Scientist: The target is the starvation-inducible DNA-binding protein from Bacillaceae.

Target sequence: MSTEQRAKDVAELELQVNRQLSNLHVLYIKLHHYHWYVKGPHFFSLHEKFEDMYDSTKNHIDEIAEHMLAIKMKPCASMDEFMRNATIKEASGHEAADEMVETISDDLFAIGEESKQLIESLEEHQEFAIADVFHAMLEEYKKDDWMLRAYLNKE

Starting minibinder: DEIEEIEEENEEEQDELLEEFRENYYQAKDKLYRKYQKEKERNPDESLEARRKRARKFIRSADKAFEALLKKYVKKLKKADEKYEEKIEEAKQ

The two are predicted to dock like this:
Amino acid sequence: MSTEQRAKDVAELELQVNRQLSNLHVLYIKLHHYHWYVKGPHFFSLHEKFEDMYDSTKNHIDEIAEHMLAIKMKPCASMDEFMRNATIKEASGHEAADEMVETISDDLFAIGEESKQLIESLEEHQEFAIADVFHAMLEEYKKDDWMLRAYLNKE
Amino acid sequence: DEIEEIEEENEEEQDELLEEFRENYYQAKDKLYRKYQKEKERNPDESLEARRKRARKFIRSADKAFEALLKKYVKKLKKADEKYEEKIEEAKQ
Repeated sequence: MSTEQRAKDVAELELQVNRQLSNLHVLYIKLHHYHWYVKGPHFFSLHEKFEDMYDSTKNHIDEIAEHMLAIKMKPCASMDEFMRNATIKEASGHEAADEMVETISDDLFAIGEESKQLIESLEEHQEFAIADVFHAMLEEYKKDDWMLRAYLNKE
Repeated sequence: DEIEEIEEENEEEQDELLEEFRENYYQAKDKLYRKYQKEKERNPDESLEARRKRARKFIRSADKAFEALLKKYVKKLKKADEKYEEKIEEAKQ
């Protein structure tokens, strides 16, 4: 692989990692929104679950961005970039509690599907440390998704 | 000086190419998302398996759009680099 081709591959990986970093920022804000506005008979458990998830999402954001910097990639750091790069959408502001849970479950699934492809690319380029960060994040989100689907009484 | 001006123009062009890529991707993704959302709303009682198959199709389509646009962006960057190198060489004379 030529030096020019390797440089292009790193630039492509940077954009793909930034897509996931952007997803996590949208998810982070969405989880705060749902934490504040959830209503209904399950308020206390959902209020706590959404907070637990945005706390962990904050940690994933920091780990990804710092690993990017360590390998001389540039993490996105503006709201405009997050909204343009992300696959998932911000909250509508009209979701009922069950819709909030279903939306987060859908978001975790989308992040997981995109990250699996990214992990393969990172490992092909021997960027194992940042790939491990994504592996750990996806393992945690798989457990979260299981809990969210149990709440919805869906498998 | 002339070299510095050429470097500023190159940086501006690279910024414009990146923004063009981002805007094109945003619009392609938004169109795919709206189609995905409509199909999901038409099938509120579908199984989890069907729901995830639909989501995977949307994600795969968005990934293909990203990859196609990325190839165009990289090609344009290559042309911009060639143009920049020619201008620098001419300025050295």

Colleague: Every structure and outcome here is a computed prediction, with no binding measurements behind it.

Scientist: What happens if the binder changes R to F at position 22 and R to M at position 52?

Colleague: R22 forms a salt bridge with target E81, while R52 forms one with target D145 and lies against F109. The mutant is predicted to bind far more weakly. It has no reliable pose, perhaps because neither hydrophobic replacement can pair with an acid.

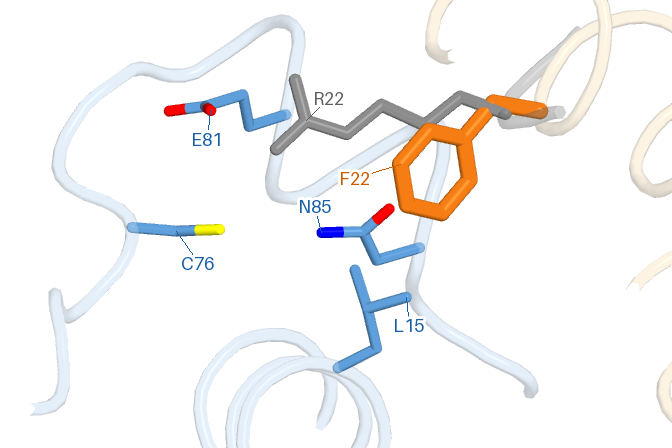
R to F at position 22 on the parent's pose, near target E81 and N85, with the old side chain gray, the new one orange and target residues blue. Only one of the repeated predictions is pictured each time, with dashes for its possible hydrogen bonds; the text follows the consensus of the predictions, so the two can differ.

Scientist: How about Y to F at position 25, R to E at 52 and R to L at 56?

Colleague: Y25 hydrogen-bonds to target R19, and R52 and R56 pair with target D145 and E113. This combination underperforms badly in silico. Its placement is uncertain, but losing a hydroxyl and positive charges plausibly undermines those polar links.

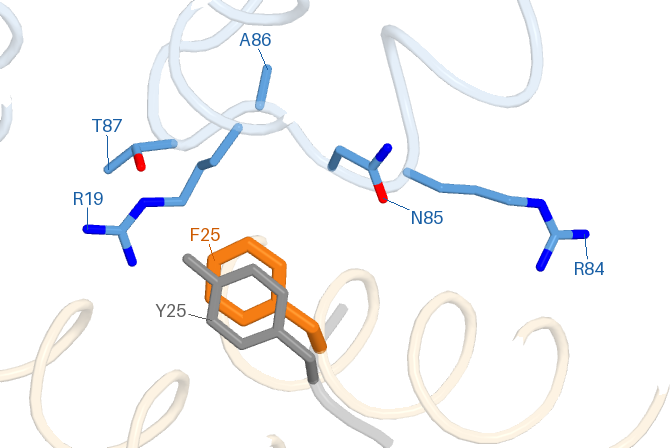
Y to F at position 25, near target R19 and N85.

Scientist: And Y to I at position 25, A to E at 55 and V to I at 74?

Colleague: These residues rest on target R19, F109 and K8, respectively. The predicted effect is strongly deleterious, with no dependable pose. Isoleucine cannot make Y25's hydrogen bond, and glutamate may fit poorly against the F109 ring.

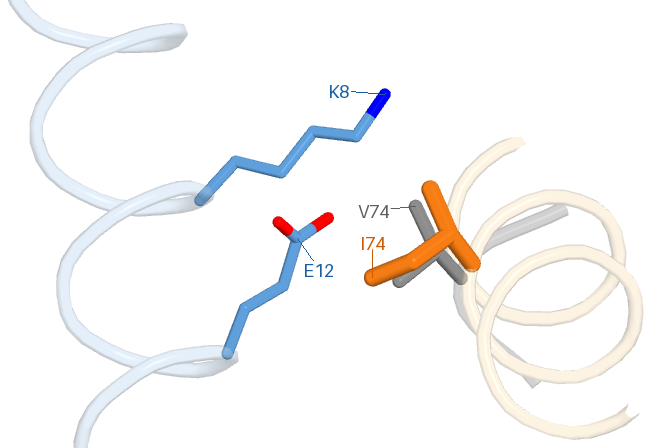
V to I at position 74, near target K8 and E12.

Scientist: What about K to R at position 29, L to W at 48 and A to L at 55?

Colleague: K29 hydrogen-bonds to the target backbone at R84 and A86, L48 touches target R149, and A55 touches F109. The mutant outperforms the parent in silico and replaces it. R29 bonds to the backbone of target M83 and A86, W48 spreads across target E102, R149, L152 and K154, and L55 covers D106 as well as F109. Binder R52 also picks up target S105 and D106. The larger side chains probably fill the interface better, though their contributions cannot be separated.

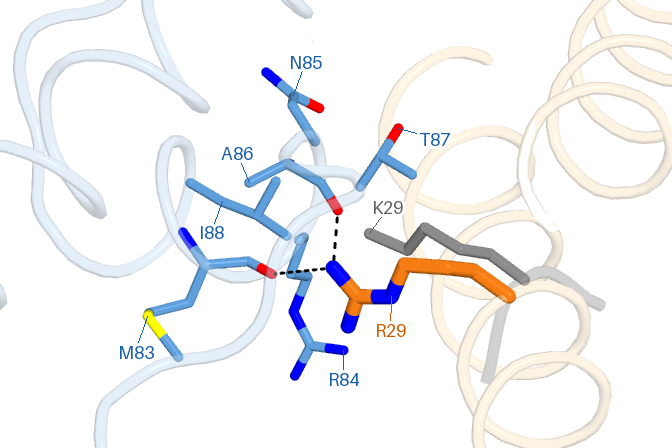
K to R at position 29, beside target M83, A86 and T87.

Scientist: From that parent, what of R to Q at position 22, R to E at 52 and D to L at 81?

Colleague: R22 pairs with target E81, R52 with target D106 and D145, and binder D81 with target K8. Predicted binding is much weaker. No convincing pose emerges, possibly because each mutation removes a complementary charge.

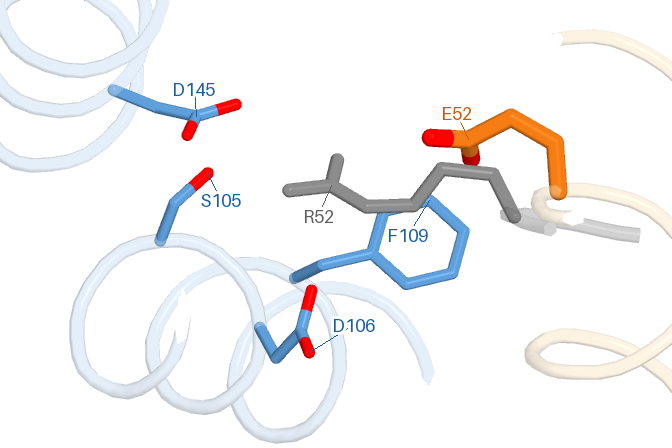
R to E at position 52 on the parent's pose, near target D106 and D145.

Scientist: Suppose R to E at position 52 comes with D to N at 63.

Colleague: Besides its salt bridges, R52 hydrogen-bonds to target S105, while D63 pairs with target R19. The pair is predicted to be highly deleterious. The binder finds no clear placement, and I suspect both the reversed charge among target acids and the neutralized partner for R19.

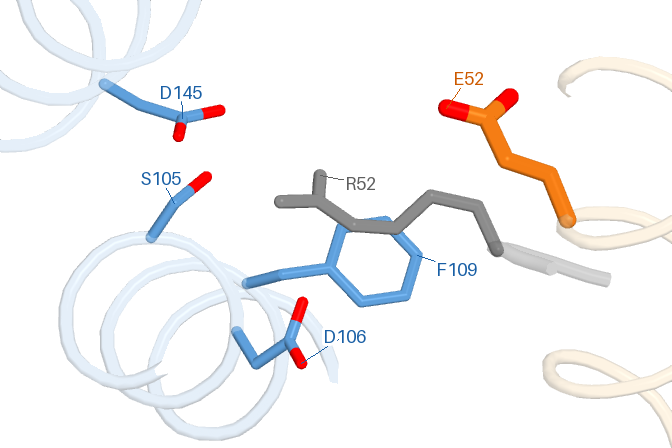
R to E at position 52 on the parent's pose, near target S105, D106 and D145.

Scientist: What about R to Q at position 22, R to N at 52 and L to F at 55?

Colleague: The arginines hold target E81, D106 and D145, and L55 sits on target D106 and F109. In silico, this underperforms by a wide margin, without a trustworthy pose. Amides cannot form salt bridges, and phenylalanine might crowd its neighbours.

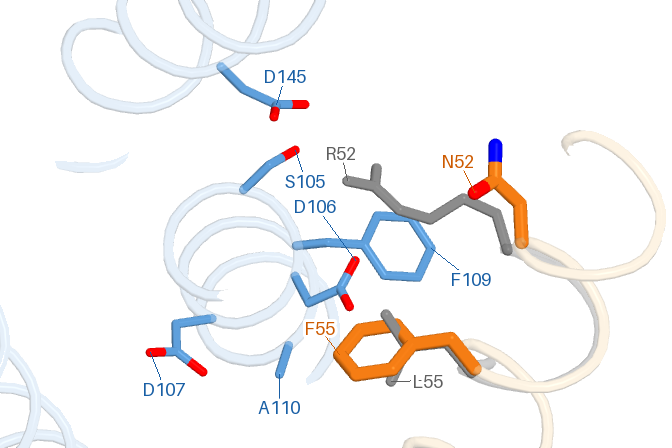
R to N at position 52 and L to F at 55 on the parent's pose, near target D106 and F109.

Scientist: How does Y to R at position 33 fare with V to I at 74?

Colleague: Y33 leans on target K89, and V74 on target E12. The mutant is predicted to bind more tightly and becomes the parent. R33 keeps K89 and adds hydrogen bonds to the target backbone at A86 and T87, while I74 still touches E12. Arginine's reach to that loop may outweigh the lost salt bridge from binder D30 to K89, though neither mutation appears alone.

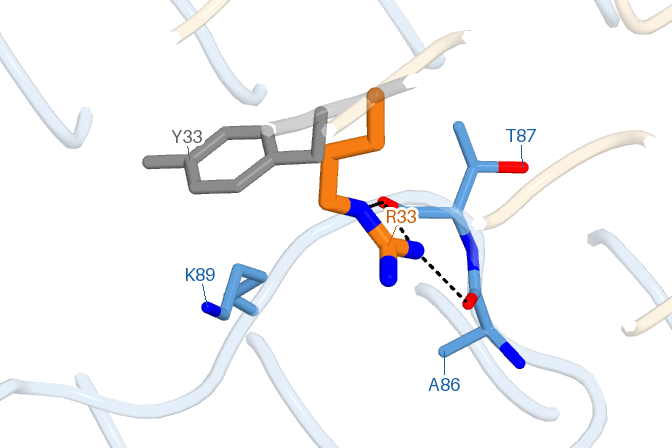
Y to R at position 33, beside target A86, T87 and K89.

Scientist: Next, R to Q at position 22, E to Q at 67 and L to Y at 77?

Colleague: R22 pairs with target E81, and the other two have no lasting target contact. The mutant falls far below the parent in silico. Q22 now meets target L69 and K72, Q67 grazes target H67, and Y77 stays unengaged. Binder E19 and E23 both lose target R84, suggesting that the binder shifts, perhaps for want of the R22 salt bridge.

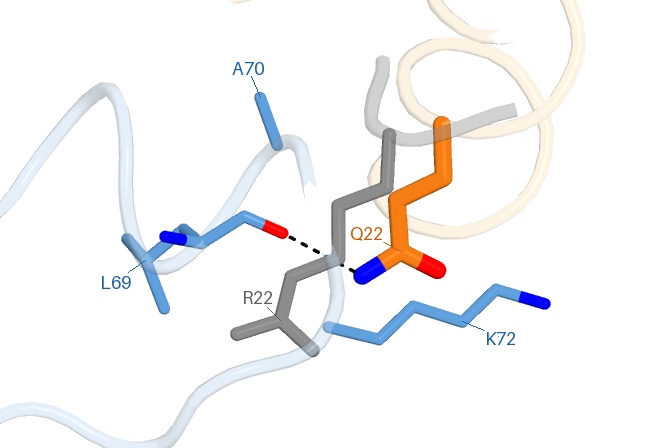
R to Q at position 22, with the parent laid onto the new pose, near target L69 and K72.

Scientist: And E to P at position 19, A to S at 62 and D to V at 63?

Colleague: Binder E19 pairs with target R84, A62 brushes target R19, and D63 pairs with that same arginine. The prediction is for much weaker binding, with the pose unresolved. Both acids disappear, and proline could disrupt the first helix.

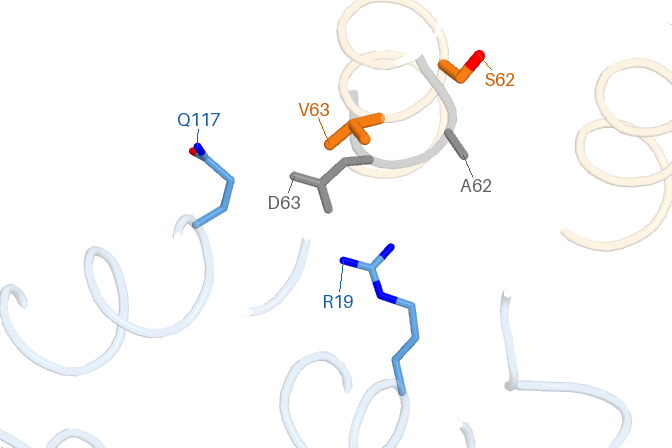
D to V at position 63 and A to S at 62 on the parent's pose, near target R19 and Q117.

Scientist: What if we take E to L at position 19, R to A at 56 and Y to S at 73?

Colleague: E19 and R56 pair with target R84 and E113, and Y73 rests on target L15. These mutations are predicted to be very deleterious. A56 retains only target F109, while L19 and S73 make no stable contact. Binder F21 also leaves L15, and R22 and E23 lose their salt bridges, so the interface probably loosens beyond the mutated sites.

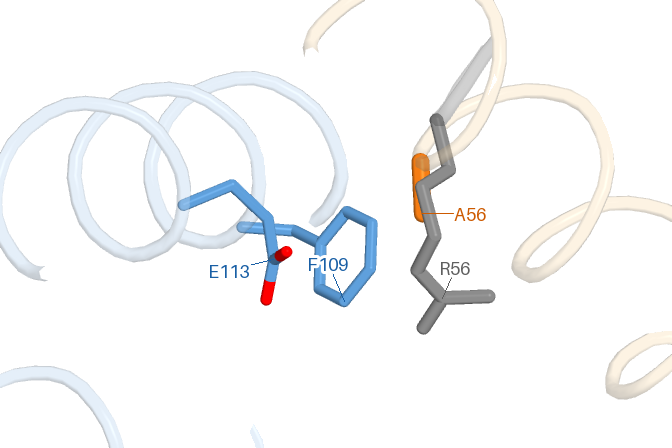
R to A at position 56, near target F109 and E113.

Scientist: How about L to K at position 55, F to E at 58 and D to N at 81?

Colleague: L55 covers target D106 and F109, F58 covers target T87, and binder D81 lies near the like-charged target E4. This mutant underperforms severely in silico and has no settled pose. Putting charges in place of hydrophobic packing likely costs more than any relief near E4 returns.

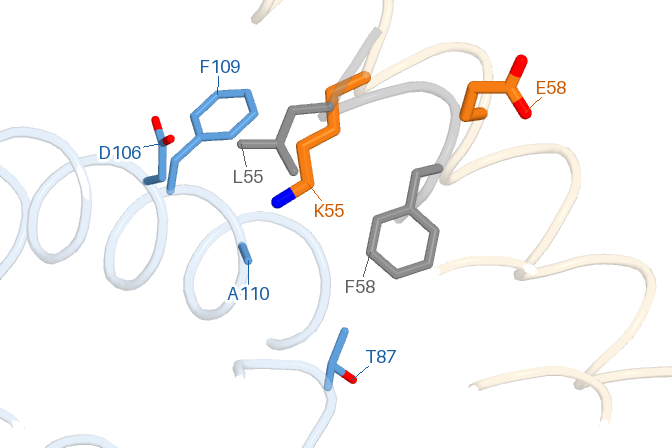
L to K at position 55 and F to E at 58 on the parent's pose, near target F109 and T87.

Scientist: What about R to E at position 52 with I to L at 59?

Colleague: R52 bonds to target S105 and D106 but sits near the positive R149, and I59 touches target A110 and E114. Binding is predicted to be far weaker. E52 pairs with R149 but gives up S105 and D106, while L59 keeps its contacts and adds target E113. The new salt bridge seems a poor exchange, though leucine may share the blame.

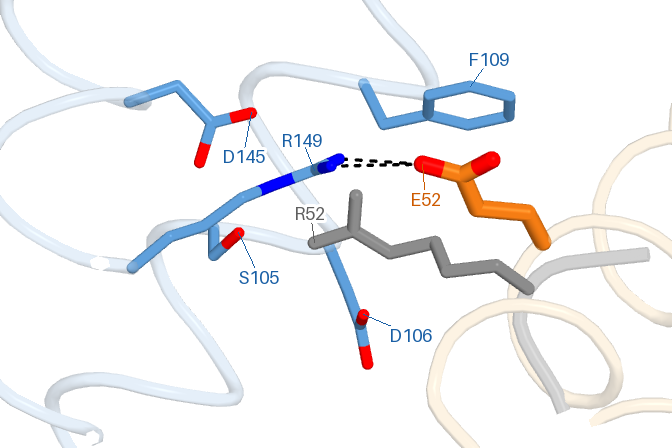
R to E at position 52, near target S105, D106 and R149.

Scientist: And Q to R at position 14, Y to A at 26 and K to L at 78?

Colleague: Q14 has no regular target contact, Y26 lies on target R84 and hydrogen-bonds to N85, and K78 touches target K8. The set is predicted to be beneficial and is carried into the parent. R14 stays free, A26 keeps R84, and L78 skims target E4. Binder R22 now packs against target E81 and R84, and Y25 against N85. Alanine may let the helix settle closer, but the contacts don't clearly explain the gain.

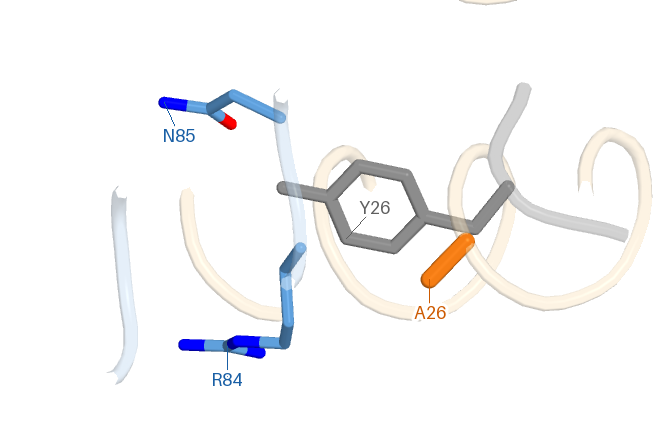
Y to A at position 26, beside target R84 and N85.

Scientist: What of R to Y at position 33, R to A at 52 and L to F at 70?

Colleague: R33 bonds to the backbone of target T87, R52 to target S105, D106 and D145, and L70 rests on target E12 and L15. A large loss of binding is predicted, and no firm pose remains. Removing the arginines' polar contacts is a plausible cause.

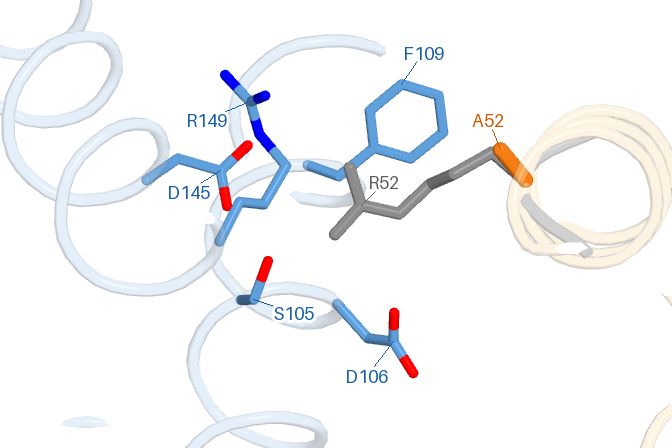
R to A at position 52 on the parent's pose, near target S105, D106 and D145.

Scientist: How about E to R at position 23, F to Y at 66 and I to V at 74?

Colleague: E23 grazes target R84, F66 covers target L15, Q16 and R19, and I74 meets target K8, A11 and E12. The mutant underperforms in silico. Y66 adds a hydrogen bond to the L15 backbone, V74 keeps the same partners, and R23 makes no lasting contact. Binder Y25 loses its bond to target R19 and A26 leaves R84, perhaps because R84 repels the new arginine.

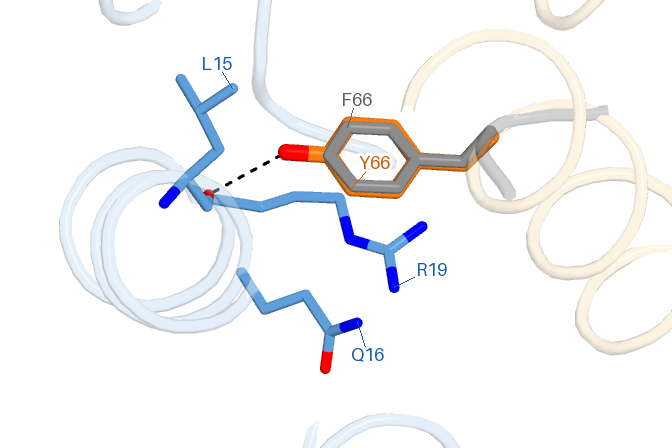
F to Y at position 66, beside target L15, Q16 and R19.

Scientist: And R to E at position 52 with E to Q at 67?

Colleague: R52 engages target S105, D106 and D145, while E67 has no consistent partner. The mutant is predicted to bind more weakly. E52 keeps target F109 and trades its polar partners for R149, and Q67 brushes target Q16 and R19. This patch seems to prefer a positive charge.

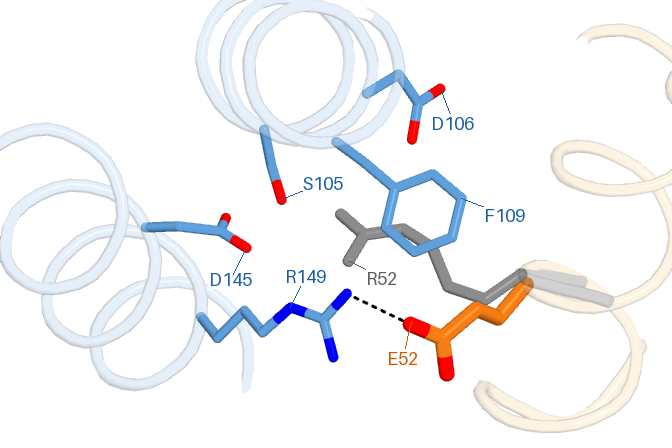
R to E at position 52, near target D106, D145 and R149.

Scientist: Which design comes out best overall?

Colleague: The one carrying R14, A26, R29, R33, W48, L55, I74 and L78. It far outperforms the start in silico, with a confidently predicted interface.

Its sequence: DEIEEIEEENEEERDELLEEFRENYAQARDKLRRKYQKEKERNPDESWEARRKRLRKFIRSADKAFEALLKKYIKKLLKADEKYEEKIEEAKQ

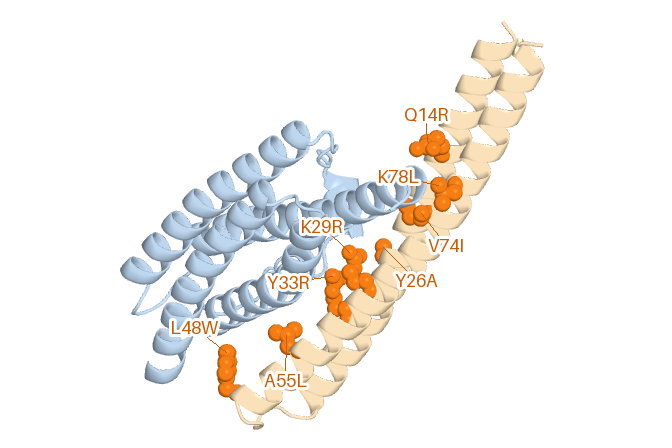
The whole complex, with the target pale blue, the binder pale orange and side chains that differ from the start as orange spheres.

Scientist: So what does this target want from a binder?

Colleague: The predictions favor arginines at binder positions 22, 51, 52 and 56, facing target acids E81, E102, D106, D145 and E113. Every mutant replacing R22 or R52 underperforms, though always alongside other mutations. Arginines at 29 and 33 suit the target backbone from M83 to T87. Binder acids E19 and D63 answer target R84 and R19, with Y25 also bonding to R19.

Hydrophobic side chains supply the packing: W48 on target L152, L55 and I59 on F109, F58 on T87, F21, F66, L70 and Y73 around L15, and I74 on A11. Position 26 can be small. The predictions argue against neutralizing or reversing the paired charges, putting charges at 55 or 58, and placing proline in the first helix.